The target is a response regulator receiver domain-containing protein from Sphingomonas.

Target sequence: MADTAAFILLVEDDPDISAITTIALHLDPGFTVTSMRTATDALQHLRLCPRPDLILVDNNLPDMEGVSLVNAIAALLEEPPPIAFITAAHRAADRQRFEAAGAAGVIAKPFDPIGLAAEVRALLSRAGAVHADRSTR

Starting nanobody, numbered sequentially along the chain: QVQLVESGGGLVQPGGSLRLSCAASRSLSSFYEVGWYRQAPGKERESVASHFSDGSTIYADSVKGRFTISRDNAKNTVYLQMNSLKPEDTAVYYCTTREGYWGGLSWGQGTQVTVSS

In silico complex, binder last:
Amino acid sequence: MADTAAFILLVEDDPDISAITTIALHLDPGFTVTSMRTATDALQHLRLCPRPDLILVDNNLPDMEGVSLVNAIAALLEEPPPIAFITAAHRAADRQRFEAAGAAGVIAKPFDPIGLAAEVRALLSRAGAVHADRSTR
Amino acid sequence: QVQLVESGGGLVQPGGSLRLSCAASRSLSSFYEVGWYRQAPGKERESVASHFSDGSTIYADSVKGRFTISRDNAKNTVYLQMNSLKPEDTAVYYCTTREGYWGGLSWGQGTQVTVSS
């Protein structure tokens, strides 16, 4: 069930993959997707604009590795948003590396375009439950 | 619950150097991030330097090339070497740790650094 507006920052340098991912995410009408092609642009966006509800990151970016971007976001923000990786890397060591970097999830490429939005909504709900606990008044 | 105790602050002339130390009550290897924040009078707290569990470091643009973060795991101590100090570096400096990416920061009580002629 899609019911809550959520702002997703997508960091993906391949314009075809970015377009396909955005279309798949928009199957959930509550999602607003902003995309950046580089880690540098993503960091500048995070400095200037309201915090997104989720960041989706390709680990292979032209200007830095996605894990390095996660660290830069942690250094930038006292309360970083959840980050999930979208990656072709399926080995257990790769998943362990992303988990050690604090990933909220790992989405395999190629992904099911029909199922992606639901998978992301589930990640957001888990992160929202943790965040709502901190926001409860 | 981690306790963080800073030391090494003080009064220094412009162009001078200081080394801040932060003793942690737990192993530094248990933290995703260790770092330093500062707060100048009338300003918001800002990140100065961070050292991550993968060995990487990140610095604020205003201190790059002048400040160096390092750690000694055997002593459970984080250091901030501050060179070429400027009056703009005057602030209370806080040692920080983060257990996981999602966790909030833990803070020390702070140590005053004053750069004045």

All structures and binding effects here are model predictions, and experiments might show otherwise.

## Tyr32 to leucine

The first variant has leucine in place of Tyr32, a CDR1 residue that hydrogen-bonds to target Asn71 and rests against Ala74. Predicted binding is much weaker, and no reliable pose emerges. Leucine may be too short to cover this helix surface, and it cannot replace the hydrogen bond. The starting design remains the reference, the best so far.

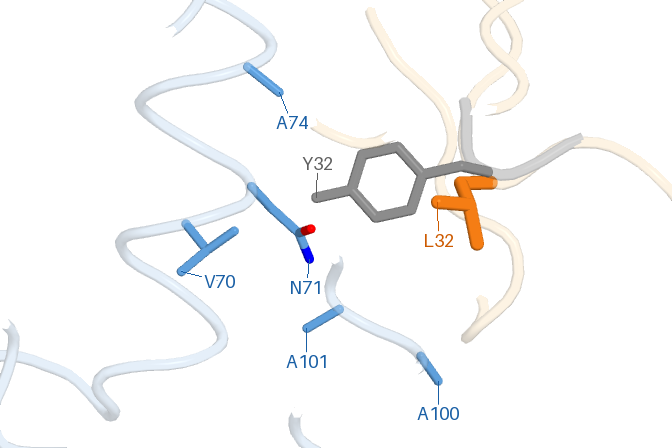
Leucine in place of Tyr32, laid onto the earlier pose near target Asn71 and Ala74, with the old side chain gray, the new one orange and target residues blue. In every panel, a dashed line is a polar contact in that particular model; only those that persist from model to model count as bonds in the text.

## Tyr32 to phenylalanine

Phenylalanine in place of Tyr32 removes the hydroxyl from the residue touching target Asn71 and Ala74. This variant ranks better and becomes the reference. The hydrogen bond is gone, but the ring packs against target Ala74 and Ala101, and that nonpolar contact apparently more than compensates.

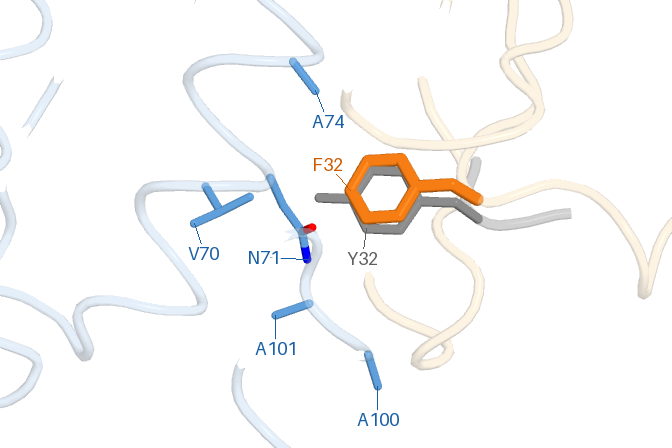
Phenylalanine in place of Tyr32, beside target Asn71, Ala74 and Ala101.

## Asp54, Ile58 and Trp102

This variant puts lysine in place of Asp54, serine in place of Ile58 and valine in place of Trp102. In CDR2, Asp54 hydrogen-bonds to target Asn71, while Ile58 covers Asn71, Ala72 and Ala75. In CDR3, Trp102 lies against target Pro82, Ala104 and Ala127 and bonds to the Gly102 backbone. The predicted effect is strongly negative, leaving the placement uncertain. The charge reversal or either smaller side chain could be responsible.

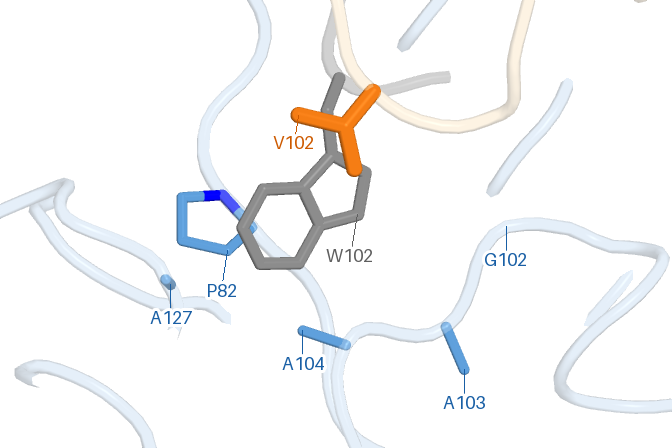
Valine in place of Trp102, laid onto the earlier pose near target Pro82, Ala104 and Ala127.

## Ser56, Tyr101 and Trp102

Next come leucine in place of Ser56, tryptophan in place of Tyr101 and valine in place of Trp102. Ser56 in CDR2 hydrogen-bonds to target Asn71. Tyr101 in CDR3 contacts target Val70, Ala74, Pro80 through Ile83 and Gly102, and bonds to the Pro81 backbone; Trp102 sits on Pro82, Ala104 and Ala127. Predicted affinity is far lower, with no dependable pose. Lost hydrogen bonds and reshaped packing are plausible causes, though the substitutions cannot be separated.

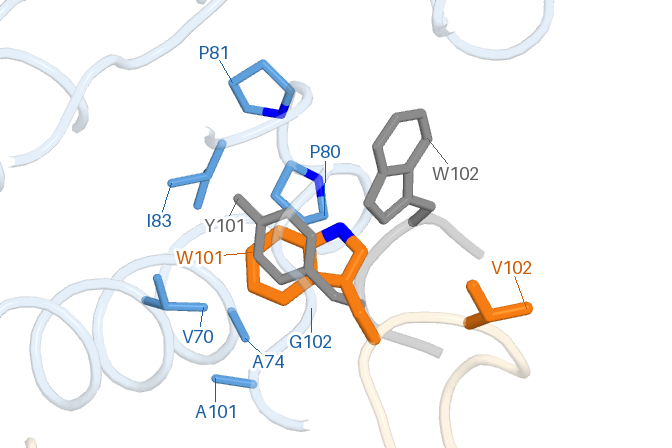
Tryptophan in place of Tyr101 and valine in place of Trp102, near target Ala74, Pro80 and Pro81.

## Ser56, Arg98 and Leu105

Here the binder has arginine in place of Ser56, valine in place of Arg98 and phenylalanine in place of Leu105. Ser56 bonds to target Asn71. In CDR3, Arg98 hydrogen-bonds to the backbone of target Ala74, Leu77 and Glu78 and leans on Pro80, while Leu105 touches Glu78. The combination is predicted to destabilize the complex greatly, and no convincing arrangement is found. Valine cannot reproduce arginine's hydrogen bonds, which makes it one suspect among the three.

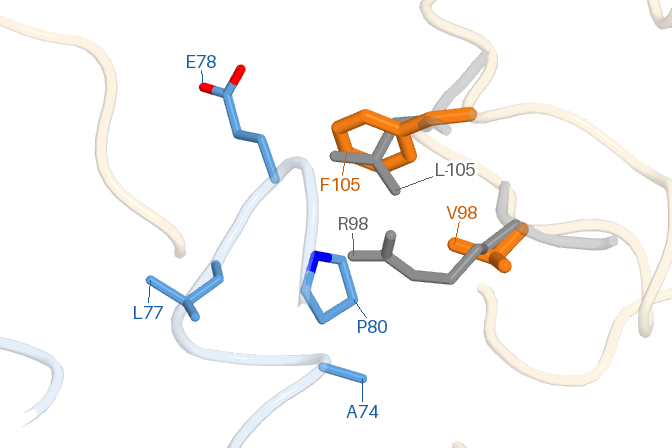
Valine in place of Arg98 and phenylalanine in place of Leu105, laid onto the earlier pose near target Leu77 and Glu78.

## Phe32, Ile58 and Trp102

This variant combines arginine in place of Phe32, valine in place of Ile58 and leucine in place of Trp102. On the target, Phe32 touches Ala74 and Ala101; Ile58 touches Asn71, Ala72 and Ala75; and Trp102 touches Pro82, Gly102, Ala104 and Ala127. Predicted binding is much stronger, and all three are carried into the new reference.

Arg32 hydrogen-bonds to target Asn71 and the Ala101 backbone. Val58 retains only Ala75 and Leu102 only Pro82, which binder Tyr101 no longer touches. The new polar contacts may outweigh the reduced packing, but this variant alone cannot assign credit.

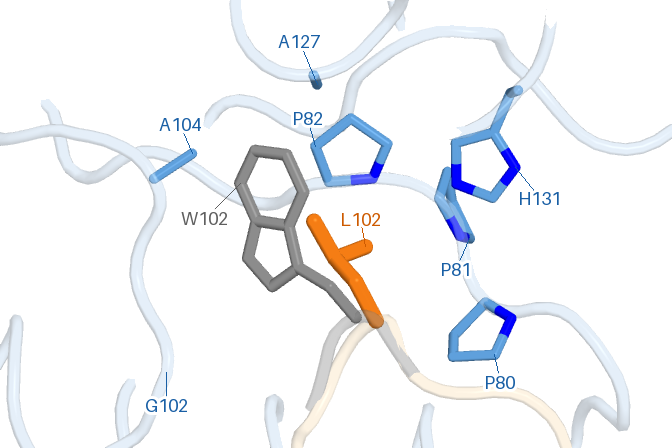
Leucine in place of Trp102, near target Pro82, Ala104 and Ala127.

## Tyr101 to phenylalanine

Phenylalanine in place of Tyr101 alters the residue that packs against target Val70, Ala74, Pro80 and Ile83 and bonds to the Pro81 backbone. The variant ranks far worse. The ring keeps its packing and adds target Gly102, but the hydrogen bond disappears. The hydroxyl probably matters because it satisfies a backbone group within an otherwise nonpolar patch.

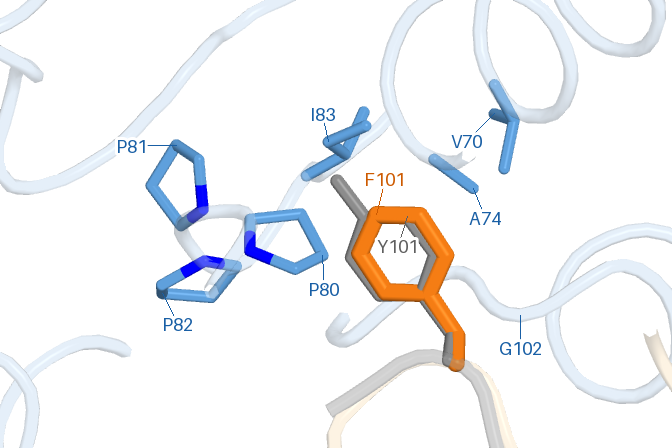
Phenylalanine in place of Tyr101, among target Val70, Pro80, Pro81 and Ile83.

## Ser30 to glutamate

The substitution is glutamate in place of Ser30, a CDR1 residue with no consistent target contact. Predicted affinity is essentially unchanged, and the reference stays. Glutamate finds no steady partner either, so its charge probably remains in solvent.

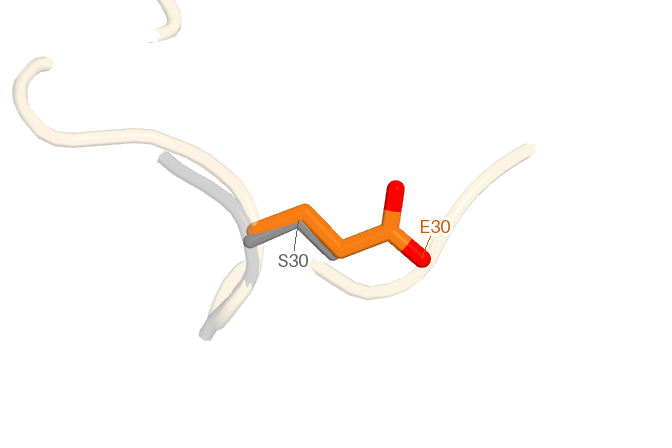
Glutamate in place of Ser30, with no target residue close enough to draw.

## Phe52, Asp54 and Arg98

This variant has glutamate in place of each of Phe52, Asp54 and Arg98. Phe52 in CDR2 covers target Asn71, Ala74 and Ala75, Asp54 bonds to Asn71, and Arg98 holds the backbone of Ala74, Leu77 and Glu78. Predicted binding is far weaker, and the pose is unresolved. Glutamate seems ill suited to covering alanines or facing backbone carbonyls near the target's acidic Glu78, though no single substitution is isolated.

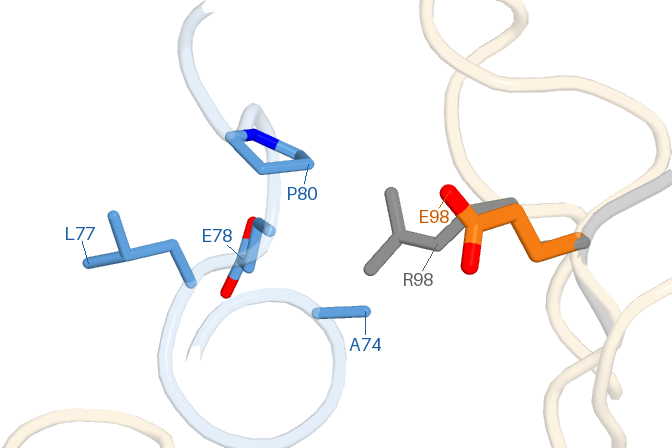
Glutamate in place of Arg98, laid onto the earlier pose near target Ala74, Leu77 and Glu78.

## Phe52 to tyrosine

Tyrosine in place of Phe52 adds a hydroxyl to the ring lying on target Asn71, Ala74 and Ala75. The predicted effect is strongly negative, with no trustworthy pose. There may be no room or bonding partner for the hydroxyl against this helix.

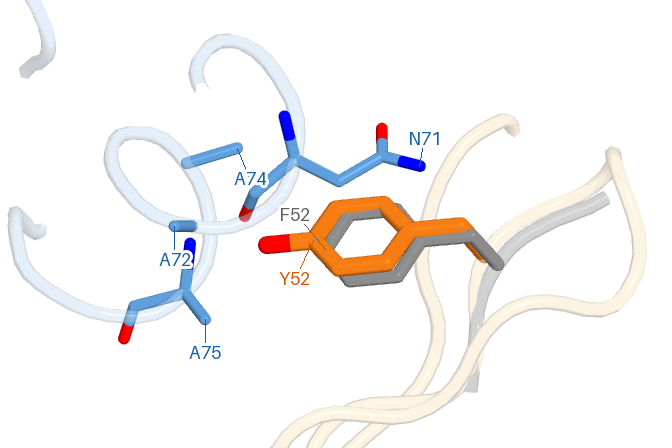
Tyrosine in place of Phe52, laid onto the earlier pose near target Asn71, Ala74 and Ala75.

## Arg32 to tyrosine

With tyrosine in place of Arg32, the starting residue returns where arginine bonds to target Asn71 and the Ala101 backbone. Predicted affinity is much lower. The pose shifts, and tyrosine bonds to Asn71 and packs against Ala74 and Ala101 without making the backbone bond. This suggests that arginine's ability to bridge both partners contributes to the earlier gain.

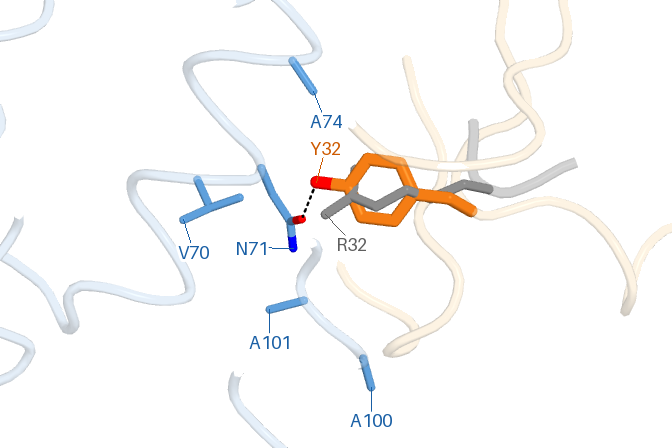
Tyrosine in place of Arg32, beside target Asn71, Ala74 and Ala101.

## Ser50 to tryptophan

This variant places tryptophan in place of Ser50, a CDR2 residue that only grazes target Ala75. It is predicted to destabilize the complex severely, and the binder has no well-defined position. The large ring likely crowds the helix or neighboring binder residues.

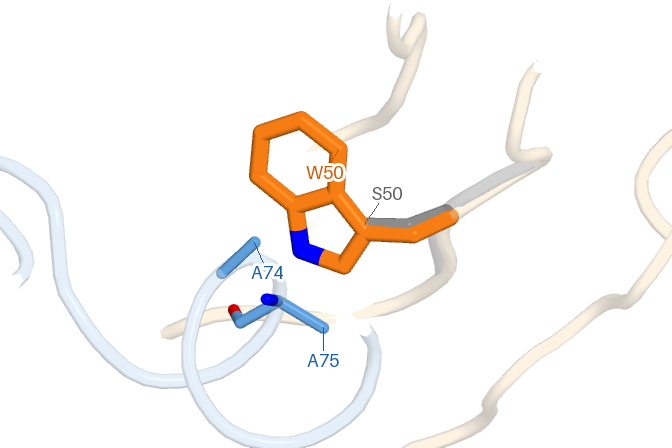
Tryptophan in place of Ser50, laid onto the earlier pose near target Ala74 and Ala75.

## Arg32 to leucine

Leucine in place of Arg32 changes the residue linking target Asn71 and the Ala101 backbone. The variant ranks far worse and yields no reliable pose. As in the first variant, leucine offers neither hydrogen bonds nor a broad aromatic face, which may explain both results.

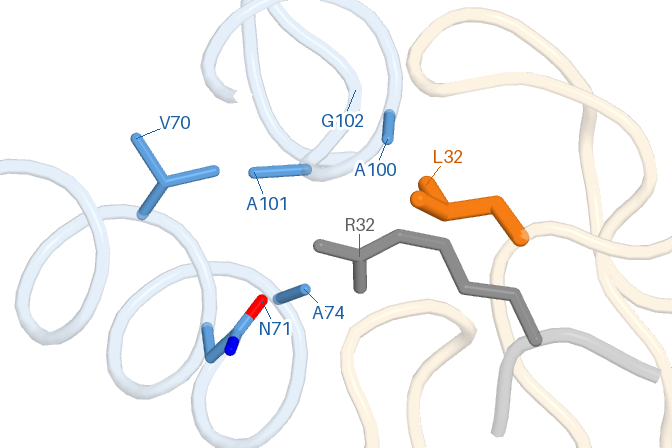
Leucine in place of Arg32, near target Asn71, Ala74 and Ala101.

## Glu33, Gly103 and Leu105

The substitutions are glutamine in place of Glu33, serine in place of Gly103 and isoleucine in place of Leu105. Glu33 in CDR1 brushes target Ala74 and Ala75, Gly103 in CDR3 has no steady contact, and Leu105 rests on Glu78. Predicted binding is stronger, making this the reference.

Gln33 packs against target Ala74 and hydrogen-bonds to its backbone. Ser103 makes no lasting contact, and Ile105 keeps Glu78. An amide can donate a hydrogen bond where a carboxylate cannot, so Gln33 is a plausible contributor, although it is not tested alone.

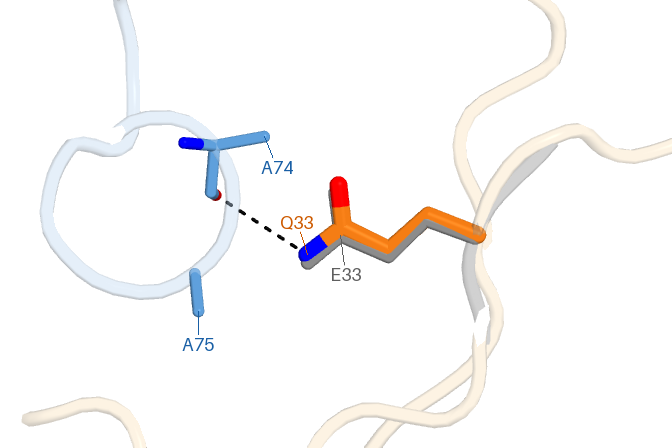
Glutamine in place of Glu33, beside target Ala74 and Ala75.

## Ser50, Gly104 and Ile105

This variant has glycine in place of Ser50, glutamine in place of Gly104 and valine in place of Ile105. Ser50 and CDR3's Gly104 lightly touch target Ala75 and Arg134, respectively, and Ile105 packs against Glu78. The predicted effect is negative. Gly50 and Gln104 have no steady contacts, and Val105 hardly reaches Glu78. Thinner packing or altered backbone flexibility could account for the decline.

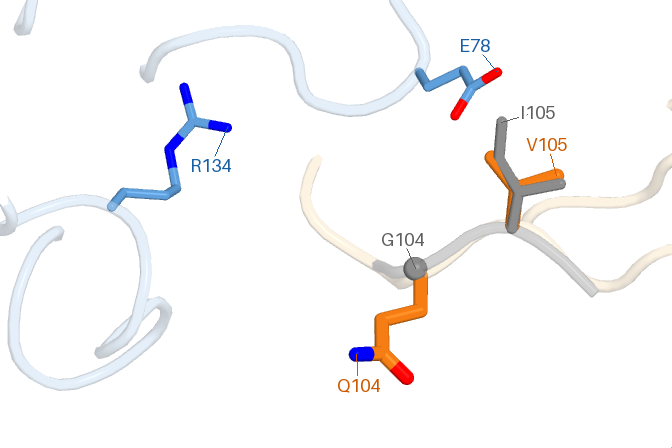
Valine in place of Ile105 and glutamine in place of Gly104, near target Glu78 and Arg134.

## Leu102 to aspartate

Aspartate in place of Leu102 puts a charge where the binder rests on target Pro82. Predicted affinity is lower. Aspartate leaves the proline and only skims target Val130, His131 and Arg134, forming no salt bridge. The lost nonpolar contact apparently goes uncompensated.

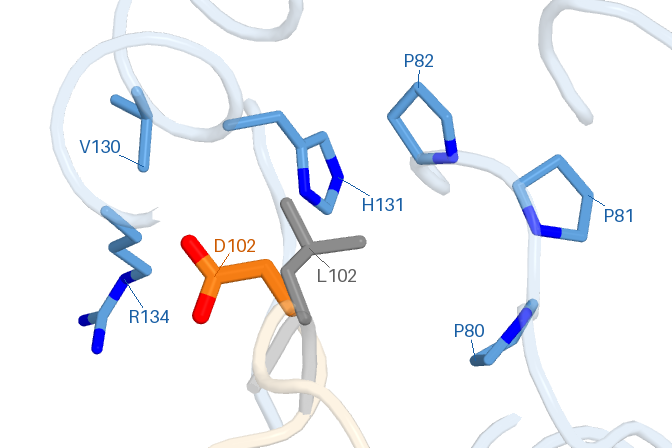
Aspartate in place of Leu102, near target Pro82, Val130, His131 and Arg134.

## The resulting design

The best design carries Arg32, Gln33, Val58, Leu102, Ser103 and Ile105. It ranks far better than the start, and its interface is predicted with confidence.

Final sequence: QVQLVESGGGLVQPGGSLRLSCAASRSLSSFRQVGWYRQAPGKERESVASHFSDGSTVYADSVKGRFTISRDNAKNTVYLQMNSLKPEDTAVYYCTTREGYLSGISWGQGTQVTVSS

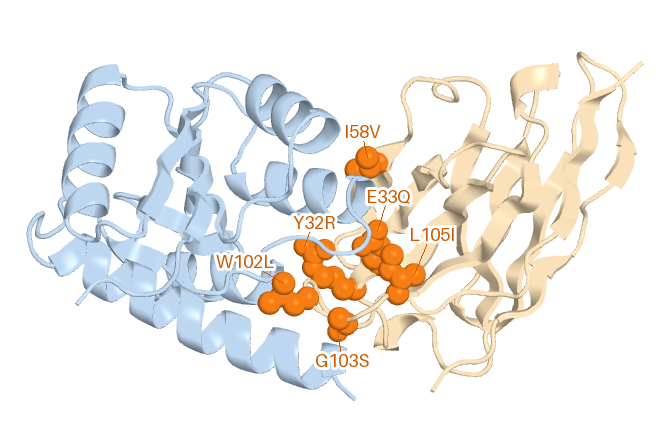
The final complex, with the target pale blue, the binder pale orange and side chains that differ from the start as orange spheres.

## What the predictions favor

The predictions favor a binder that covers the target's Val70–Ala75 helix and the following loop, pairing nonpolar contact with hydrogen bonds to the backbone. Single substitutions give the clearest support: binder Arg32 bridging target Asn71 and Ala101, Tyr101 with its hydroxyl reaching Pro81, Phe52 on the helix, and nonpolar Leu102 on Pro82.

Other features are supported only by contacts or combined substitutions. Binder Arg98 and Gln33 donate hydrogen bonds to the backbone at the helix end, polar Asp54 and Ser56 engage target Asn71, and Val58 covers Ala75. Target Glu78 is surrounded by binder Ile105 and the framework's Tyr37, Trp107 and salt-bridging Arg45, none of the last three having been varied.

In the binder, the predictions argue against leucine or tyrosine at 32, tryptophan at 50, tyrosine at 52, phenylalanine at 101 and aspartate at 102. The same hydroxyl that helps at 101 hurts at 52, so a polar group seems worthwhile only where it has both room and a partner.